The target was a HIT domain-containing protein.

Target sequence: MQPSVFTRIIRGELPAAKVYEDEHTFAFMDAGQVNPGHVIVATRRQVETILELDDELAGALFRTAARVARAVDAAFRPEGITVLQANRPAGWQTVPHVHLHVLPRHQGDGVELVWPRKEPPLAQLLELAARIRVE

Starting binder, an 89-residue minibinder: RLFRLEYGDVVFEMDDAAFRSFARTLLEFMAYIRLDRAEIRDFQRRAERGDPEGFLALAQAFLQREGLRLFESPEMVVRFIESAIEDAR

The predicted pose of the binder on its target:
């Protein structure tokens, strides 16, 4: 597997402003700060999407994101924080390496998380739910 | 067949596999730092059209122009290029 840009950052081959690291995770400032304090939290092991992420690494990743979010909150006092994870191009993934964004938010900051509202009846929701088998 | 890239006093030679690894790596880096899309497309066209010499000429000019602004040192630029080439294995 070709090393991702995040793997190269973790290796020290590309520069980044490091925030935190441990055995499983590496956190650094996003190069394209949406709002001041925007942090990327990446898995150290290169995994492309959440679909290939094991439970241990998923837990470690989100625990680091929570710690980073608390530090970001204390340092920047944002009106809100969005934590998001994207998978595949249609899900807005641009770097093929599992990561969370810890994104400080402010009213009117130009970041839009908007989707068309649909209002299906409960019967349709029950049909959709029956198709999902969580293993 | 070998292709050449120069940075500072260092000359890098790469075969087809090393070129593909380097080109992919540089394109991903440029996308991550949100380089101008018109400039990225110029690189993409050369990679897609099978023009490694054209791609490397653009890459050489880009790294000579932007390397110190984007990397912490000339040594880091050299290490980036070396690693991208070596990862073809």
């Amino acid at each position: 597997m070709q090393p991702s840009v995040f793997t190269r950052i973790i290796r020290g081959e590309l520069p980044a402003a490091k925030v935190y690291e441990d055995e499983h995770t590496f956190a650094f400032m996003d190069a394209g700060q949406v709002n001041p304090g925007h942090v990327i939290v990446a898995t150290r092991r290169q995994v492309e999407t959440i679909l290939e992420l094991d439970d241990e690494l998923a837990g470690a990743l989100f625990r680091t994101a929570a710690r980073v979010a608390r530090a970001v909150d204390a340092a920047f006092r944002p009106e809100g924080i969005t934590v998001l994870q994207a998978n595949r191009p249609a899900g807005w993934q641009t770097v093929p390496h599992v990561h969370l964004h810890v994104l400080p938010r402010h009213q009117g900051d130009g970041v839009e998380l908007v989707w068309p509202r649909k209002e299906p009846p409960l019967a349709q929701l029950l049909e959709l739910a029956a198709r999902i088998r969580v293993e | 067949r070998l292709f050449r890239l120069e940075y500072g006093d260092v000359v890098f030679e790469m075969d087809d596999a090393a070129f593909r690894s380097f080109a992919r790596t540089l394109l991903e880096f440029m996308a991550y730092i949100r380089l101008d899309r018109a400039e990225i497309r110029d690189f993409q066209r050369r990679a897609e059209r099978g023009d490694p010499e054209g791609f490397l000429a653009l890459a050489q000019a880009f790294l000579q122009r932007e390397g110190l602004r984007l990397f912490e040192s000339p040594e880091m630029v050299v290490r980036f290029i070396e690693s991208a080439i070596e990862d073809a294995r």

Every structure and every verdict on binding here came from computation, and none from experiment.

## Round 1: positions 80, 83 and 87

The binder mutations F80->L, S83->Q and D87->E, all in helix 4, were together predicted to be deleterious. In the starting design, F80 packed against target L14, S83 hydrogen-bonded to target R8 and E13, and D87 formed salt bridges with target R8 and R11. The variant could not be placed reliably, so its contacts were unknown. Each swap preserved broad chemical character, suggesting that shape or reach mattered. The starting design remained the incumbent, the best so far.

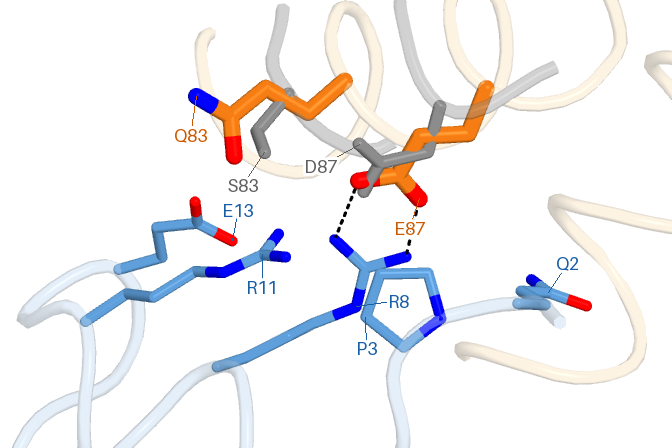
Binder D87->E and S83->Q near target R8, R11 and E13, with old side chains gray, new ones orange and target residues blue. Only one of the repeated predictions is pictured each time, with dashes for its possible hydrogen bonds; the text goes by what most predictions agree on, which may be fewer bonds.

## Round 2: positions 28, 29 and 32

E28->K, F29->E and Y32->K in helix 1 made the design far less likely to bind, by the model. Binder F29 had rested on target L14, and Y32 on target V5, F6, I9 and A31. No trustworthy pose emerged. Burying a charge against nonpolar residues strips away its water without supplying a partner, a plausible problem here.

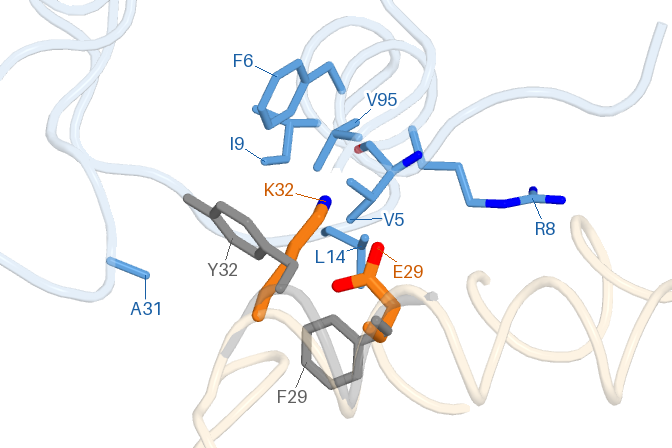
Binder Y32->K and F29->E, overlaid on the incumbent's pose, with target V5, F6, I9, L14 and A31.

## Round 3: positions 76 and 87

Pairing M76->L with D87->Y was predicted to be deleterious, and left the binding geometry uncertain. The binder's flexible M76 had fitted against target L14 and P15, where branched leucine might sit differently. Tyrosine also lacked the charge that D87 had offered target R8 and R11. Either change could have been responsible.

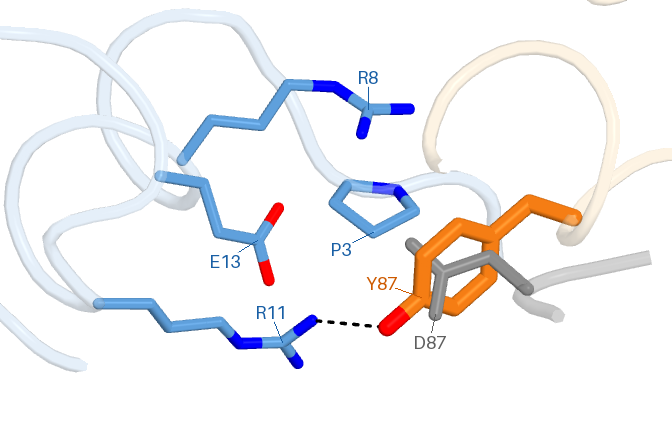
Binder D87->Y beside target P3, R8, R11 and E13.

## Round 4: positions 32, 70 and 83

The model judged a variant with Y32->L, L70->Y and S83->A much less likely to bind. It found no dependable placement. Leucine kept binder position 32 hydrophobic but may have covered target V5, F6 and I9 less well than a broad ring. Alanine could not reproduce S83's hydrogen bonds, while L70 had only grazed target P15.

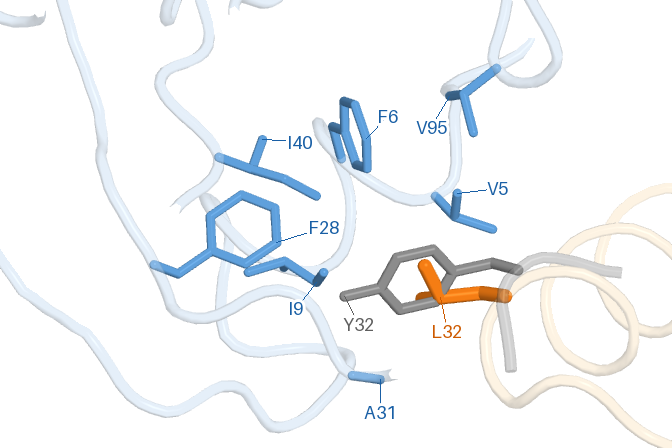
Binder Y32->L among target V5, F6, I9, A31 and V95.

## Round 5: positions 21, 32 and 79

S21->N, Y32->I and R79->Y were predicted to be strongly deleterious as a set. Binder S21 had hydrogen-bonded to target Q2, and R79 had scarcely reached target G12. The new contacts could not be established. As in round 4, an aliphatic side chain had replaced the Y32 ring, making it a suspect, though the accompanying mutations prevented a firm assignment.

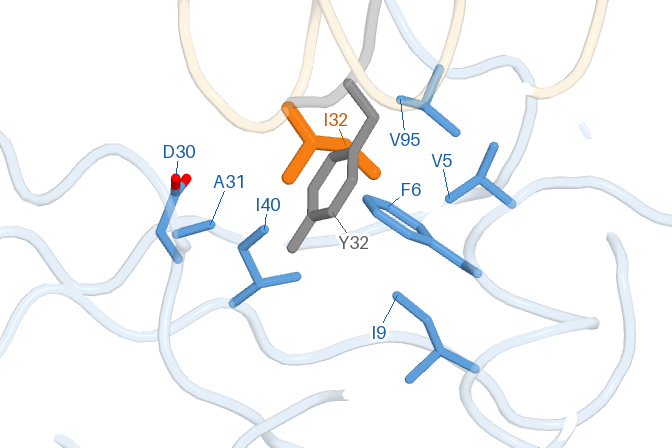
Binder Y32->I with target V5, F6, I9, D30 and A31.

## Round 6: positions 70 and 72

The prediction for L70->H with E72->A was neutral. Like the leucine before it, binder H70 only brushed target P15, and A72 gave up the glutamate's packing there. Elsewhere, binder E28 gained contacts with target V5 and P96, while the losses included Y32's hydrogen bond to the target A31 backbone. The lost contacts were apparently dispensable or compensated, and the incumbent stayed.

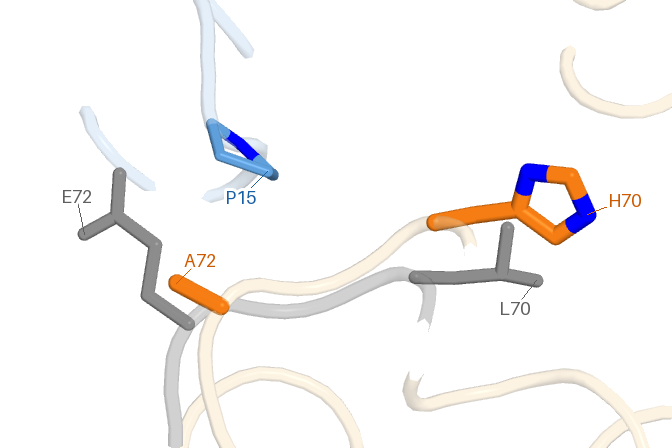
Binder E72->A and L70->H around target P15.

## Round 7: positions 70 and 80

With L70->V and F80->R, binding became far less likely in the model. No convincing complex was found. Since binder position 70 had just tolerated histidine, suspicion fell on F80->R, which put a charged group where a nonpolar ring had met target L14.

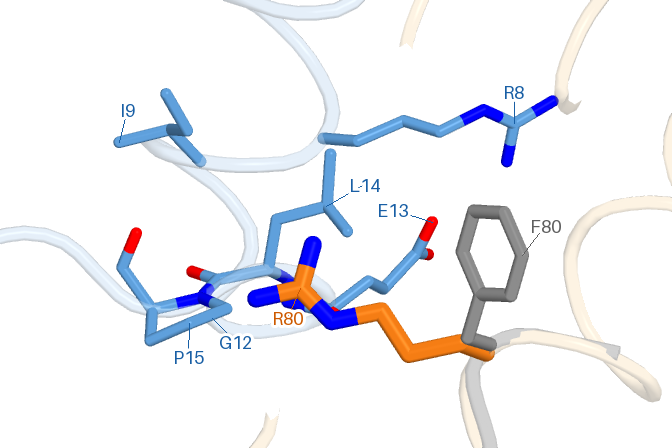
Binder F80->R, superimposed on the incumbent's pose, near target R8, E13, L14 and P15.

## Round 8: positions 21 and 70

S21->W and L70->M were predicted to be neutral and were not kept. Binder W21 packed on target Q2 and made a backbone hydrogen bond with it, replacing the serine's bond, while M70 lightly touched target P15 and A31. Binder T25 lost its hydrogen bond to target R8, and E28 again gained contacts. Room for tryptophan suggested that position 21 lay at an open edge.

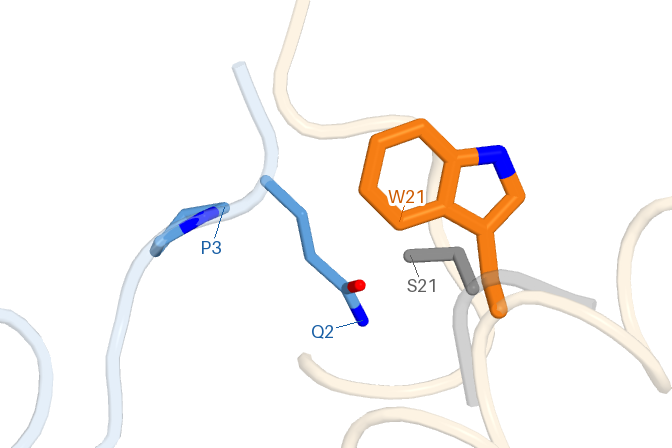
Binder S21->W next to target Q2 and P3.

## Round 9: positions 24 and 80

After R24->Y and F80->W, the design was about as likely to bind as before, by the model. Binder Y24 retained packing on target Q2 without the arginine's hydrogen bond, and W80 still lay against target L14. Set beside the leucine and arginine variants, this hinted that position 80 suited an aromatic ring. The incumbent was unchanged.

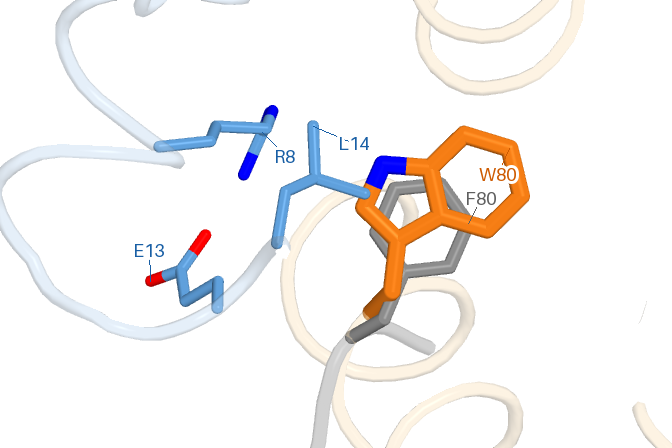
Binder F80->W with target R8, E13 and L14.

## Round 10: positions 32, 72 and 83

Combining Y32->M, E72->D and S83->N was predicted to be deleterious. Binder M32 still packed on target V5, F6 and I9, but no longer engaged A31. The shorter D72 hardly reached target P15, and N83 kept packing on target E13 while losing the serine's hydrogen bonds. Methionine seemed a partial substitute for the ring, although any of these losses could have contributed.

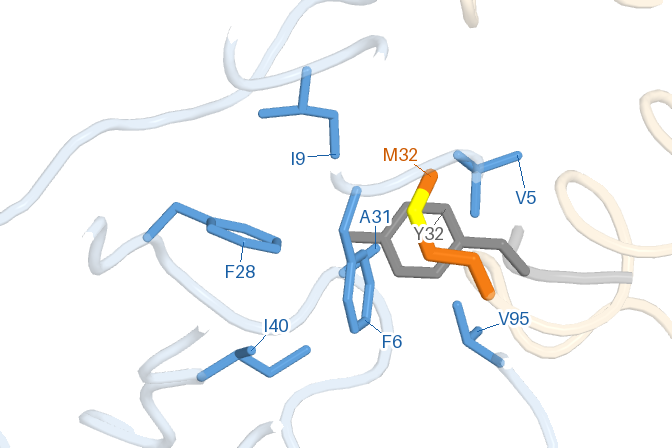
Binder Y32->M among target V5, F6, I9 and A31.

## Round 11: positions 28 and 29

By the model, E28->S with F29->N left the design much less likely to bind. Its pose was unresolved. Binder E28 had only skimmed target P3, S4 and V5, so the likelier cause was losing F29's ring against target L14. As in round 2, a polar residue had replaced a hydrophobic contact.

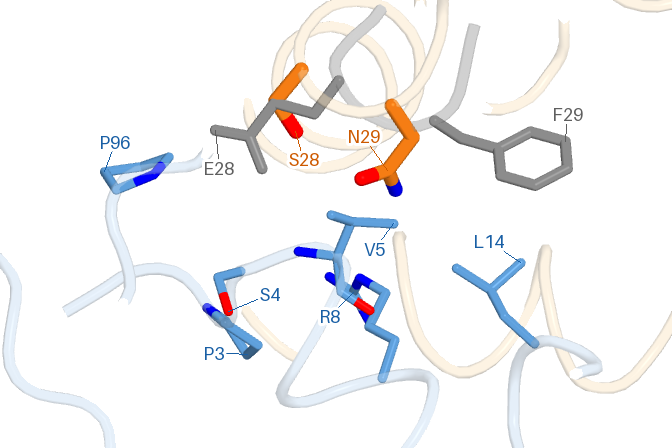
Binder E28->S and F29->N, laid onto the incumbent's pose, with target P3, S4, V5 and L14.

## Round 12: positions 24, 28 and 84

A strongly deleterious effect was predicted for R24->F, E28->K and A84->L. Without a reliable pose, the cause remained unclear. Binder position 24 had already accepted an aromatic residue, and E28 and A84 had made only glancing contacts. The charge reversal at 28, or extra bulk at 84 beside target R8, might have disturbed the fit.

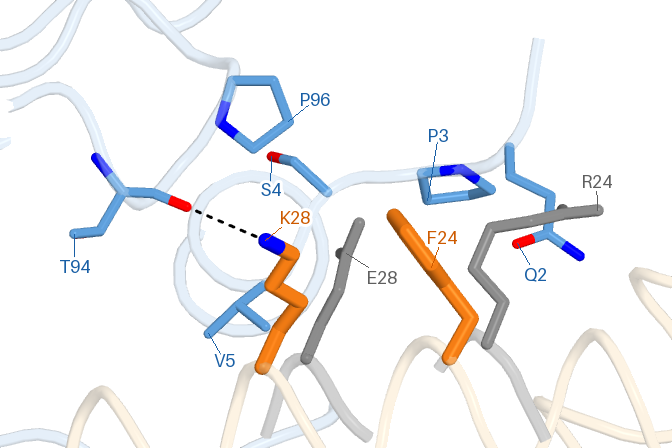
Binder E28->K and R24->F near target Q2, P3, S4, V5 and P96.

## Round 13: positions 29 and 33

F29->Y and I33->R were predicted to be beneficial, and the variant became the incumbent. Binder Y29 preserved the ring against target L14 and also reached V5. R33 packed on target A31, whereas isoleucine had made no steady contact, and Y32 gained target V95. This wider coverage may have outweighed the lost packing of binder F71 on target P15 and binder S83 on target E13. Neither mutation was tested alone.

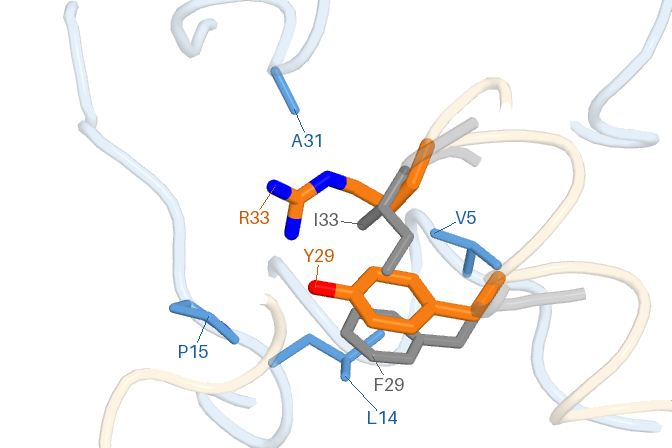
Binder F29->Y and I33->R with target V5, L14, P15 and A31.

## Round 14: positions 33, 34 and 79

Adding R33->V, R34->N and R79->Y made binding far less likely, by the model. Binder V33 scarcely met target A31, and N34 lost the arginine's salt bridge to target D30. Y79 packed on target E13 but gave up the hydrogen bond that R79 made to the target G12 backbone in the incumbent. Removing these arginines also made the binder more negative, so local and overall charge effects could not be separated.

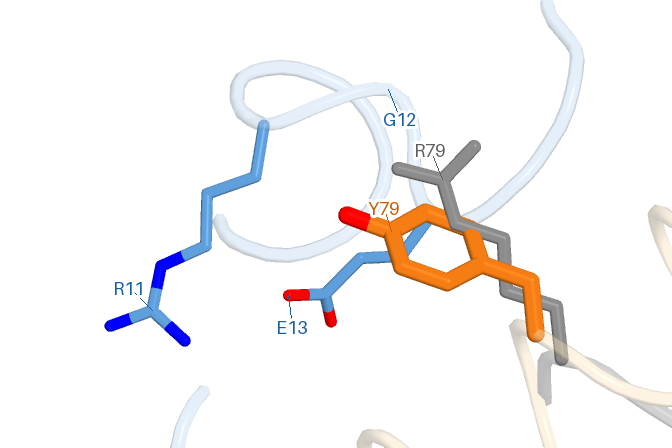
Binder R79->Y beside target R11, G12 and E13.

## Round 15: positions 24 and 25

The model rated R24->P with T25->A as beneficial, and both were carried forward. Binder R24 and T25 had hydrogen-bonded to target Q2, and T25 also to R8, yet their replacements made only faint contact. Binder F80 gained packing on target R8 and S83 regained target E13, while helix 1 lost some packing, including R33 on target A31. Exposed hydrogen bonds often add little because water competes for them, and smaller side chains may have let helix 4 settle differently. Proline usually strains a helix, however, and the contacts did not fully explain the gain.

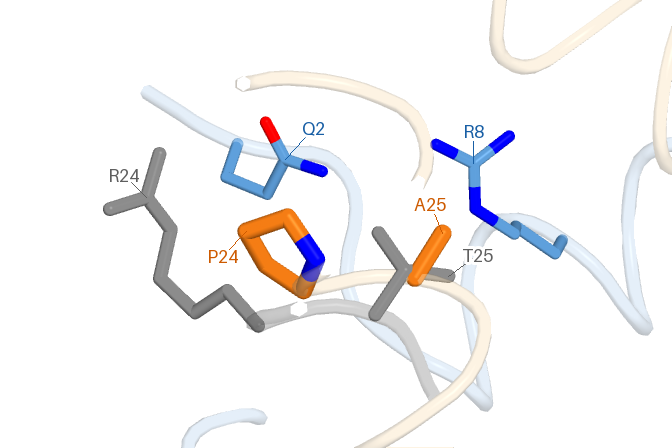
Binder T25->A and R24->P near target Q2 and R8.

## Round 16: positions 28 and 87

E28->I and D87->N yielded a design less likely to bind, by the model. Binder I28 gained packing on target V5. N87 still touched target P3 but lost the salt bridges to R8 and R11. Because asparagine is close to aspartate in size, the missing charge was a reasonable explanation, though not an isolated one.

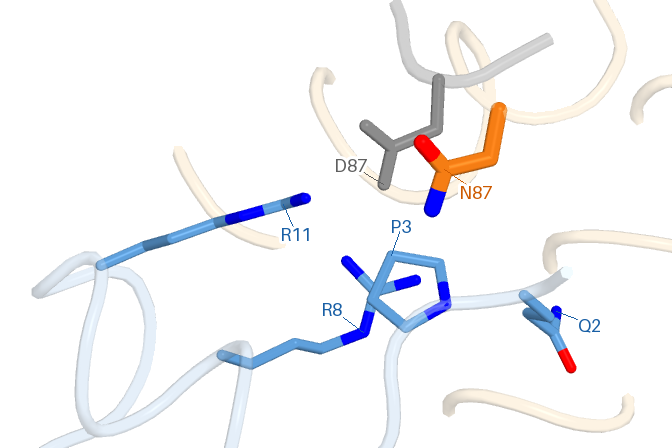
Binder D87->N with target P3, R8 and R11.

## Round 17: positions 28, 70 and 74

Together, E28->D, L70->Y and P74->E were predicted to be beneficial, giving a new incumbent. Binder D28 only grazed target V5, Y70 stayed marginal at target P15, and position 74 had no steady contact before or after. The hydrogen bonds from binder Y32 to target A31 and binder S83 to target E13 disappeared. The contacts therefore did not account for the improvement.

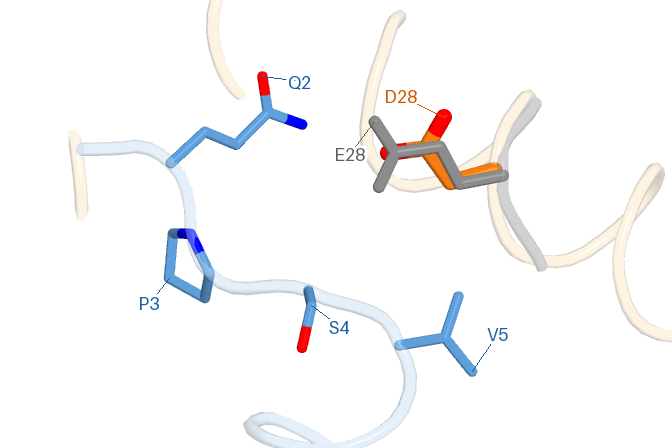
Binder E28->D beside target Q2, P3, S4 and V5.

## The final design and the target's preferences

The best design came from round 17 and carried R24->P, T25->A, E28->D, F29->Y, I33->R, L70->Y and P74->E. By the model, it was far more likely to bind than the start, and its interface was predicted with confidence.

Final binder sequence: RLFRLEYGDVVFEMDDAAFRSFAPALLDYMAYRRLDRAEIRDFQRRAERGDPEGFLALAQAFLQREGLRYFESEEMVVRFIESAIEDAR

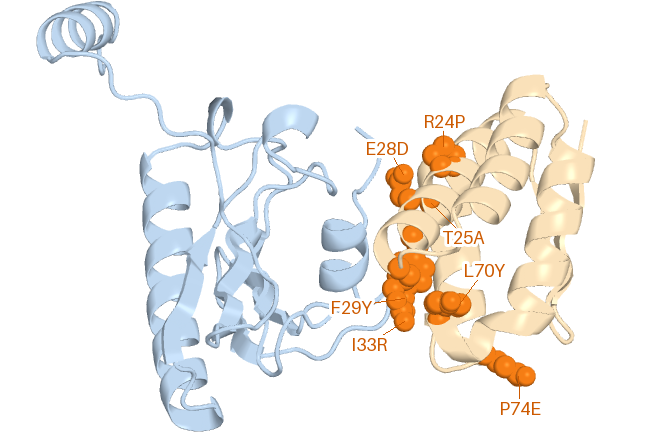
The whole final complex, with the target pale blue, the binder pale orange and side chains that differ from the start as orange spheres.

The predictions favored aromatic rings over the target's nonpolar surface. Binder Y32 covered target V5, F6 and A31, and every variant replacing it fared worse, although its hydrogen bond appeared dispensable. Binder Y29, F71, M76 and F80 gathered around target L14. Phenylalanine or tyrosine suited position 29, and phenylalanine or tryptophan suited 80.

Beside this patch, the predictions favored aspartate at binder position 87, paired with target R8 and R11. Even the variant with glutamate fell behind. Binder R79, bonded to the target G12 backbone, and the small S83 against target E13 also seemed worth keeping. Binder positions 21, 24, 25 and 70 allowed more freedom.

Because mutations always came in groups, these preferences remained inferences. Within that limit, the predictions argued against charged or small polar residues in place of the binder's rings at 29, 32 and 80, against aliphatic substitutes at 32 and 80, and against removing the negative charge at 87.